# Substitutions in a minibinder against a Streptomyces SRPBCC family protein

The target was an SRPBCC family protein from Streptomyces, possibly one domain of it. Its binding site combined aromatic and aliphatic strand residues with a flanking helix and several partly polar loops.

Target sequence: MKPVTDIDRSAPVIVRADIEIDAPLEEVWELHSQVSAWPDWFPDIRIAEIDGPFAPGAHITWGAHGYEELFPARIGLIEHQHRTAWDGSNAGIYGIHAFSFTRRGNKIHVETAESWDTNPGPHAVSTLQTFLQNWLSNLKDTAEGICSRKVCRRQPRT

Starting 63-residue minibinder: SRRRGPLSPEEVEEWVAFLKEKVEKEVKDPKKREKLLKKIEKAAGEMSYVGALMLLIEIERNA

The two are predicted to dock like this:
Amino acid sequence: MKPVTDIDRSAPVIVRADIEIDAPLEEVWELHSQVSAWPDWFPDIRIAEIDGPFAPGAHITWGAHGYEELFPARIGLIEHQHRTAWDGSNAGIYGIHAFSFTRRGNKIHVETAESWDTNPGPHAVSTLQTFLQNWLSNLKDTAEGICSRKVCRRQPRT
Amino acid sequence: SRRRGPLSPEEVEEWVAFLKEKVEKEVKDPKKREKLLKKIEKAAGEMSYVGALMLLIEIERNA
Repeated sequence: MKPVTDIDRSAPVIVRADIEIDAPLEEVWELHSQVSAWPDWFPDIRIAEIDGPFAPGAHITWGAHGYEELFPARIGLIEHQHRTAWDGSNAGIYGIHAFSFTRRGNKIHVETAESWDTNPGPHAVSTLQTFLQNWLSNLKDTAEGICSRKVCRRQPRT
Repeated sequence: SRRRGPLSPEEVEEWVAFLKEKVEKEVKDPKKREKLLKKIEKAAGEMSYVGALMLLIEIERNA
């Protein structure tokens, strides 16, 4: 199966979200790319692991609070500090999750999208919308929190 | 805005009630219904948006 580089634009379900983040791209990317640290800033995630470097062909395994099964995700695309895409199946649905990171003036515009090959119903689709919005909000709040501490500097501990 | 999970205790109560009602209304097979209700009860201790999403998917696929 070919590595994915973007969502399936012909899929019956496509959900998108975006946000502006007032933080350096390097900080935003660090939070995004350090898979094993995702539980530290995204409370929905109880565990996340990756079986190699953050690069095409690596496998992410992650799990959420309130659900016993783990989610497999295979990285198909990494363009450093610009785009990521990964795919996986769970509960009989094949999904592709993609992100893009673009400089907009002094801020970073982050877009995410997910496509599903099956429509399980409107409540599930609207909940996916909320989940993507929450992913971006947690990324934003965390990155801006780190950036604010650096800008508003207290005396660093040695 | 809703930026973080797990859900607050109030949000969990709302989601659990919603999911149980959906199971009772939409899942006719008694064995499937019992199984889904057990999963919802397990999730009630510490529910997330992703956990709720996966339970919704399972309910709708078994309706």

The binder's third helix initially supplied much of the interface, with Val50, Leu53, Met54 and Ile57 facing the target's strands. All structures and outcomes were computed, and none was measured experimentally. Each trial modified, and was compared with, the best design so far, termed the parent sequence.

## Trial 1: K22Y

Lys22, in the binder's first helix, only grazed target His123. For this binder, K22Y was predicted to help binding, and it was carried forward. Tyr22 rested against His123, and binder Glu60 gained hydrogen bonds to the backbone of target His123 and Ala124. An aromatic ring probably offered the histidine a broader surface than a flexible lysine did.

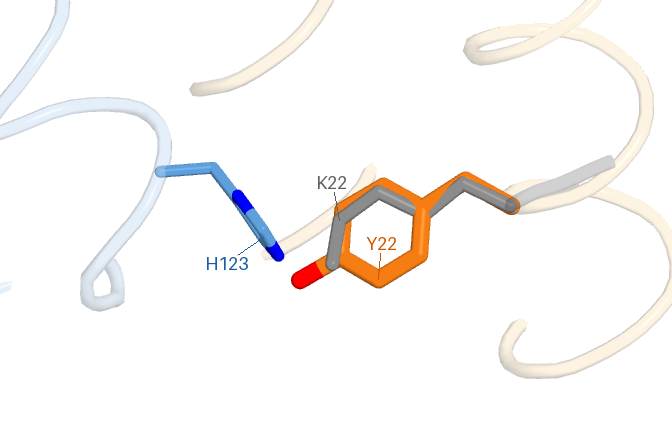
K22Y beside target His123, with the old side chain gray, the new one orange and the target blue. Throughout, dashed lines are the polar contacts of just the one model drawn; the discussion ignores those that don't recur across predictions.

## Trial 2: E46A+S48K+E58L+E60N

Binder loop residues Glu46 and Ser48 hydrogen-bonded to target His65. In the third helix, Glu58 bonded to target Tyr67, and Glu60 to the target backbone at Gly121, His123 and Ala124. With these four substitutions, predicted binding suffered greatly, and the parent sequence was kept. No reliable pose emerged. Disturbing several polar anchors at once may have been responsible.

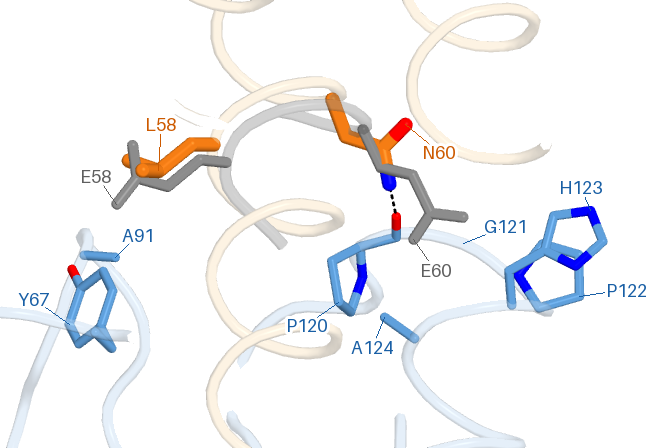
E60N and E58L with target Tyr67, Ala91 and Pro120 through Ala124.

## Trial 3: E14K

Glu14, in the binder's first helix, had no consistent contact with the target. For the E14K variant, the modelled strength of binding persisted, and the parent sequence stood. Lys14 also found no partner, which probably explained why the charge reversal mattered little.

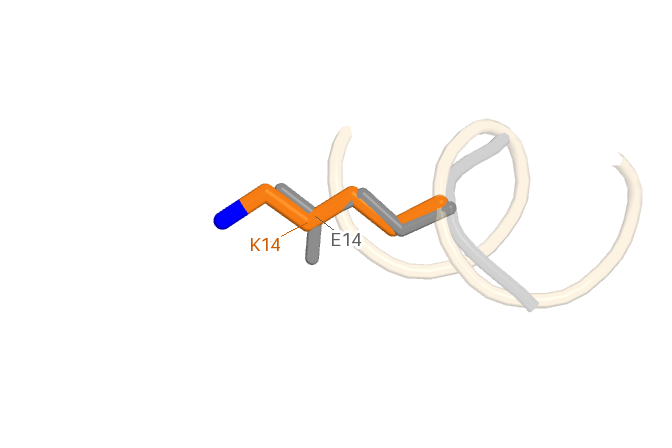
E14K, with no target residue near enough to draw.

## Trial 4: K38R

Lys38, in the binder's second helix, likewise lacked a stable target contact. In this model, K38R appeared to leave the binder no better or worse at binding, and it was not adopted. Arg38 preserved the positive charge without engaging the target. A new contact between binder Arg61 and target Pro120 brought no evident benefit.

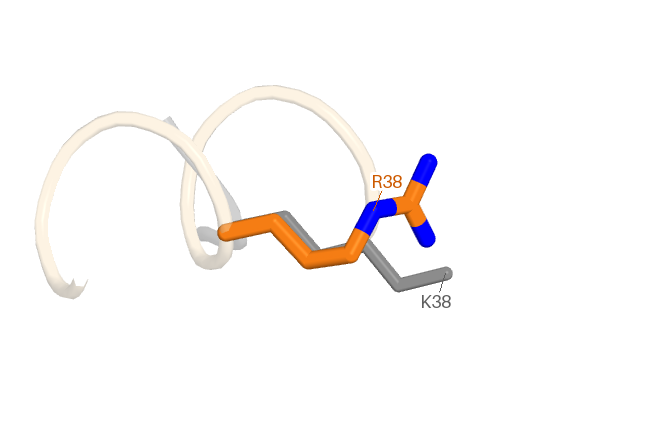
K38R, with no target residue within drawing range.

## Trial 5: G5F+E46H+S48H+L56S

In the binder's loops, Gly5 brushed target Pro43, while Glu46 and Ser48 held target His65. Third-helix Leu56 lay against target His123, Ala124 and Thr127. For this binder, the combination was predicted to hinder binding severely, and it was discarded. The binder could not be placed with confidence. Bulkier loop residues and the loss of leucine's nonpolar surface were both possible causes.

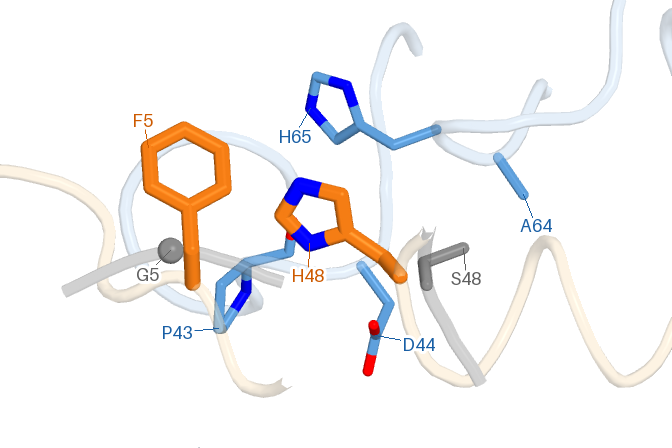
S48H and G5F with target Pro43, Asp44, Ala64 and His65.

## Trial 6: K39M+G51A+R61M

The binder's second-helix Lys39 lightly touched target Tyr67 and Glu69, and third-helix Gly51 skimmed target Ala64 through Tyr67. Binder Arg61 hydrogen-bonded to the backbone of target Ala91 and contacted Gly92 and Ile93. With these substitutions, computed binding improved, and all three entered the parent sequence.

Ala51 settled against target Gly66 and Met61 against target Thr118 and Pro120, while Met39 remained peripheral. Binder Ser48 gained a backbone-to-backbone hydrogen bond with target His65. Added nonpolar packing may have outweighed the lost arginine bond, although no substitution was tested separately.

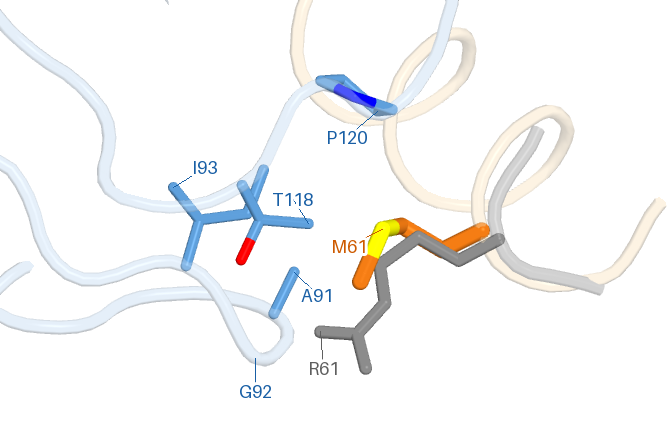
R61M with target Ala91, Gly92, Ile93, Thr118 and Pro120.

## Trial 7: Y49I

Tyr49, at the start of the binder's third helix, contacted target Thr127 and hydrogen-bonded to Thr130, while its backbone bonded to target Asp44. For the Y49I variant, the predicted strength of binding grew, and the substitution was retained. Ile49 touched both threonines and also reached target Phe131, and binder Ile57 gained contact with target Pro120. Several hydrogen bonds disappeared, suggesting that a better hydrophobic fit more than compensated for them.

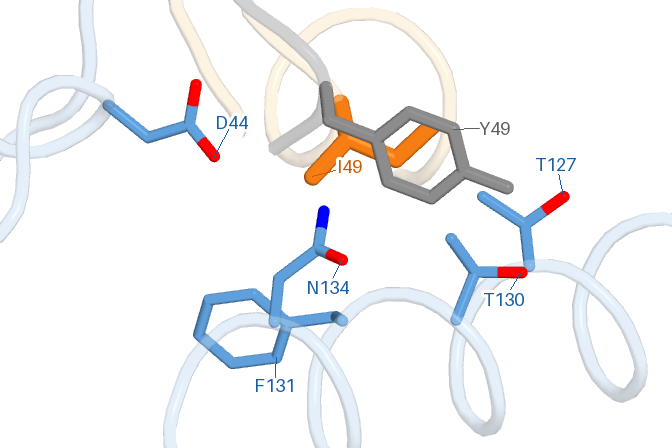
Y49I with target Asp44, Thr127, Thr130, Phe131 and Asn134.

## Trial 8: R4K+V50I+L56M+M61V

Binder loop residue Arg4 had no regular partner. In the third helix, Val50 occupied a pocket of target Trp62, Ala64, Phe71 and Phe131, Leu56 lay along the target helix, and Met61 met target Ile93 and Pro120. In this model, the set appeared to leave the binder far worse at binding, and it was dropped.

Ile50 kept the pocket contacts, but Met56 lost target Ala124 and Val61 only grazed target Ala91. Binder Tyr22 lost its packing on target His123, and binder Glu60 its hydrogen bond there. The end of the third helix may have been less securely seated.

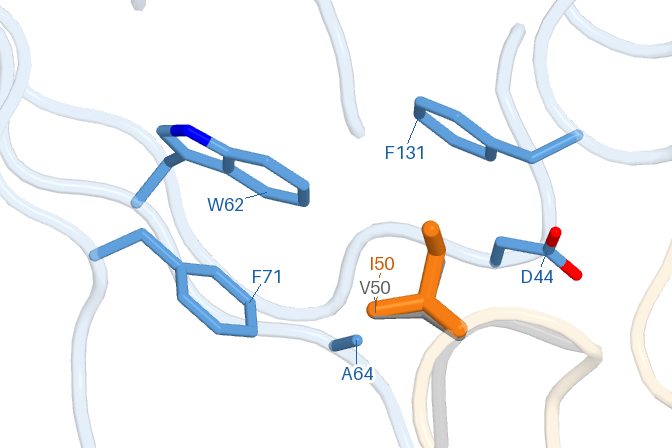
V50I with target Asp44, Trp62, Ala64, Phe71 and Phe131.

## Trial 9: R2V

Arg2, in the binder's N-terminal loop, made no lasting target contact. For this binder, R2V was predicted to be binding-neutral, and the parent sequence was unchanged. Val2 was equally unengaged, consistent with a position that contributed little to the interface.

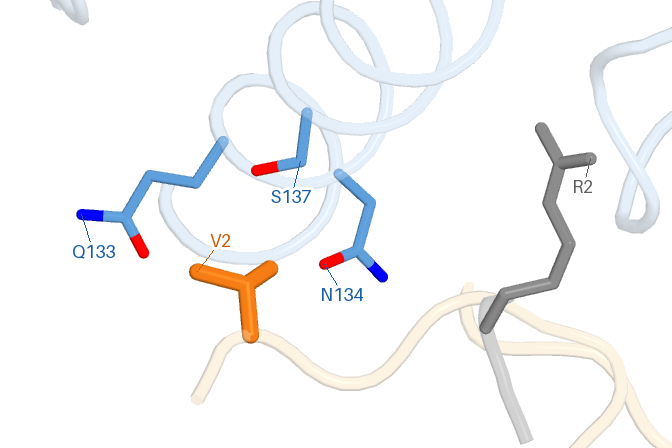
R2V with target Gln133, Asn134 and Ser137, the old binder overlaid on the new pose.

## Trial 10: R2E+K42E+S48F+I57M

Binder Arg2 was unengaged, whereas second-helix Lys42 formed a salt bridge with target Glu68. Binder Ser48 contacted target Asp44 and His65, and Ile57 met target Ile93, Trp116 and Pro120. With these substitutions, modelled binding suffered, and none was kept.

Glu42 placed a negative charge near target Glu68. Phe48 reached target Pro43 but lacked the hydrogen bonds to His65, and Met57 traded target Pro120 for Asn90 and Ala91. Charge repulsion and weaker loop pairing were plausible causes that could not be separated.

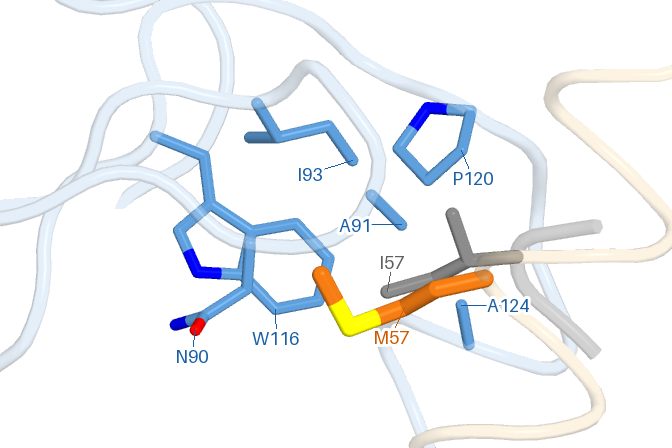
I57M with target Asn90, Ala91, Ile93, Trp116, Pro120 and Ala124.

## Trial 11: V50Q

Binder Val50 sat among target Trp62, Ala64, Phe71 and Phe131. For the V50Q variant, the expected strength of binding persisted, and the parent sequence kept valine. Gln50 touched the same residues and gained a hydrogen bond from its backbone to target Asp44, while binder Ile49 lost target Thr127. Glutamine's methylenes and flat amide may have packed adequately against the aromatic rings despite its polarity.

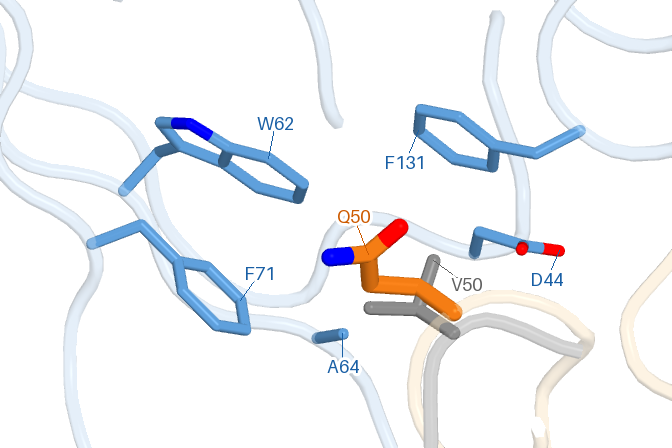
V50Q with target Asp44, Trp62, Ala64, Phe71 and Phe131.

## Trial 12: R3A

Arg3, in the binder's N-terminal loop, had no settled partner on the target. In this model, R3A appeared to leave binding no better or worse, and it was not carried forward. Ala3 had no partner either, so the arginine was probably dispensable.

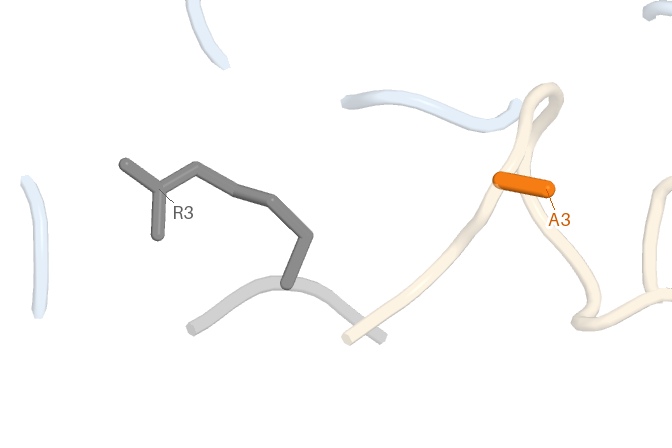
R3A, with the old binder overlaid on the new pose and no target residue near enough to draw.

## Trial 13: E46M+L53M+M54R+L56S

Binder Glu46 contacted target His65 and Gly66. In the third helix, Leu53 nestled among target Trp116, Ala124, Thr127 and Leu128, Met54 met target Tyr67 and Phe71, and Leu56 covered target His123, Ala124 and Thr127. For this binder, the combination was predicted to hinder binding greatly, and it was rejected.

Met46 preserved the loop contacts, but Met53 lost target Ala124 and Ser56 lost target Thr127. Arg54 kept its aromatic neighbors and reached target Asn90. Reduced helix packing or the cost of partly burying a charge may have contributed.

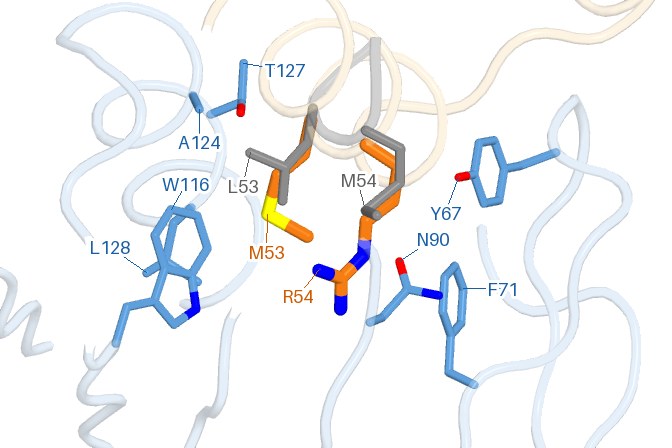
L53M and M54R with target Tyr67, Phe71, Asn90, Trp116, Ala124, Thr127 and Leu128.

## Trial 14: K42E+L53Y+L56K+E60D

Binder Lys42 paired with target Glu68, while binder Leu53 and Leu56 lay against the target helix. Binder Glu60 bonded to that helix's backbone at His123 and Ala124. With these substitutions, predicted binding suffered severely, and the parent sequence stood.

The salt bridge vanished, Tyr53 lost target Leu128, and Lys56 retained only target His123. Asp60 merely brushed target Pro120, probably being too short to reach the helix backbone. Any of these losses could have mattered.

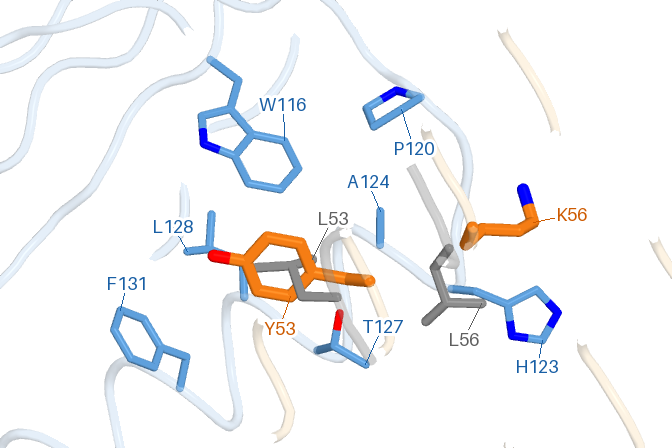
L53Y and L56K with target Trp116, His123, Ala124, Thr127 and Leu128.

## Trial 15: G5K

Binder loop residue Gly5 made only glancing contact with target Pro43. For the G5K variant, the computed strength of binding persisted, and the parent sequence was kept. Lys5 remained just as marginal, which probably explained the tolerance. Binder Arg4 gained contact with target Pro43, while binder Ile49 lost target Thr127.

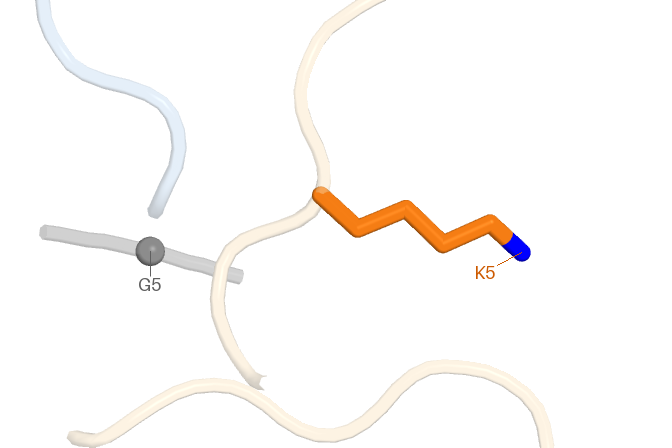
G5K, with the old binder overlaid on the new pose and no target residue within drawing range.

## Trial 16: G5K+L36I+V50Q+M54Q

Binder Gly5 grazed target Pro43, and second-helix Leu36 had no stable target contact. Binder Val50 filled the aromatic pocket, and Met54 lay against target Tyr67 and Phe71. In this model, the set appeared to leave the binder better at binding, and all four substitutions were adopted.

Gln54 kept both aromatic contacts and hydrogen-bonded to target Asn90. The Gln50 backbone bonded to target Asp44, and binder Arg4 to the backbone of target Trp41. Lys5 stayed marginal and Ile36 unengaged. Because G5K and V50Q had each been neutral alone, the Asn90 bond was a plausible explanation, but an effect of L36I or of the combination could not be excluded.

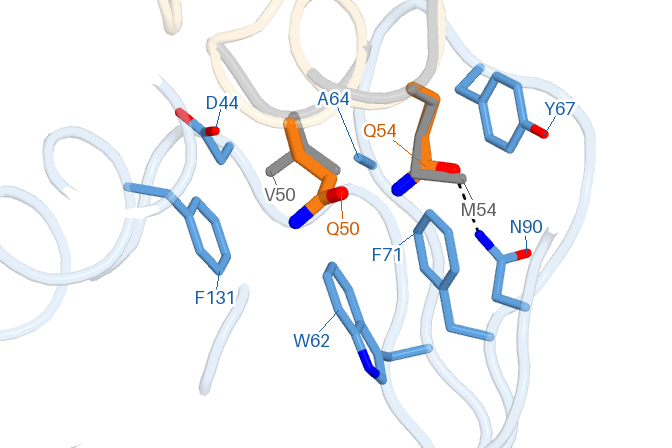
V50Q and M54Q with target Asp44, Trp62, Ala64, Tyr67, Phe71, Asn90 and Phe131.

## The final design and the target's preferences

The best design came from trial 16 and carried G5K+K22Y+L36I+K39M+Y49I+V50Q+G51A+M54Q+R61M. It was predicted to bind far better than the starting design, with a confidently modelled interface.

Final sequence: SRRRKPLSPEEVEEWVAFLKEYVEKEVKDPKKREKILKMIEKAAGEMSIQAALQLLIEIEMNA

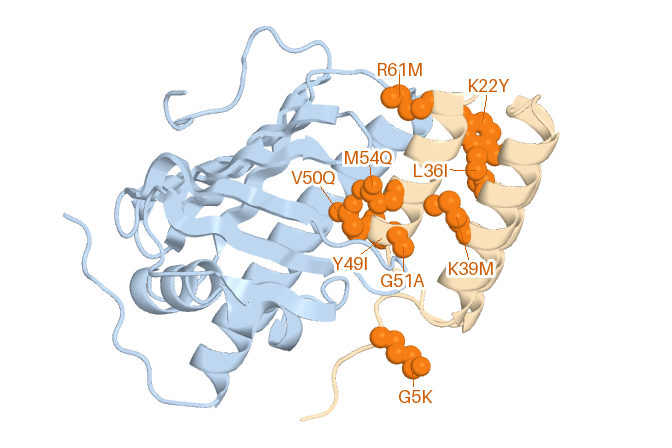
The final complex, with the target pale blue, the binder pale orange and side chains that differ from the start as orange spheres.

The predictions favored a third helix presenting aliphatic side chains, with binder Ile49, Leu53 and Leu56 against the target helix and Ile57 against target Ile93. Isoleucine at binder position 49 and tyrosine at 22, beside target His123, were the only individually established gains. Binder position 50 accepted valine or glutamine, while small Ala51, neutral polar Gln54 and long nonpolar Met61 were favored only as parts of combinations.

Around this core, the predictions favored hydrogen bonds to the target backbone, from binder Glu46 and Ser48 to target Gly66 and His65, and from binder Glu60 to target His123 and Ala124. Single substitutions at binder positions 2, 3, 5, 14 and 38 made little difference. Disfavored variants included those with bulky residues at binder position 48, a negative charge at 42 near target Glu68, shorter side chains at 60, or replacements of binder Leu53 and Leu56, although each of these cautions rested on combined substitutions.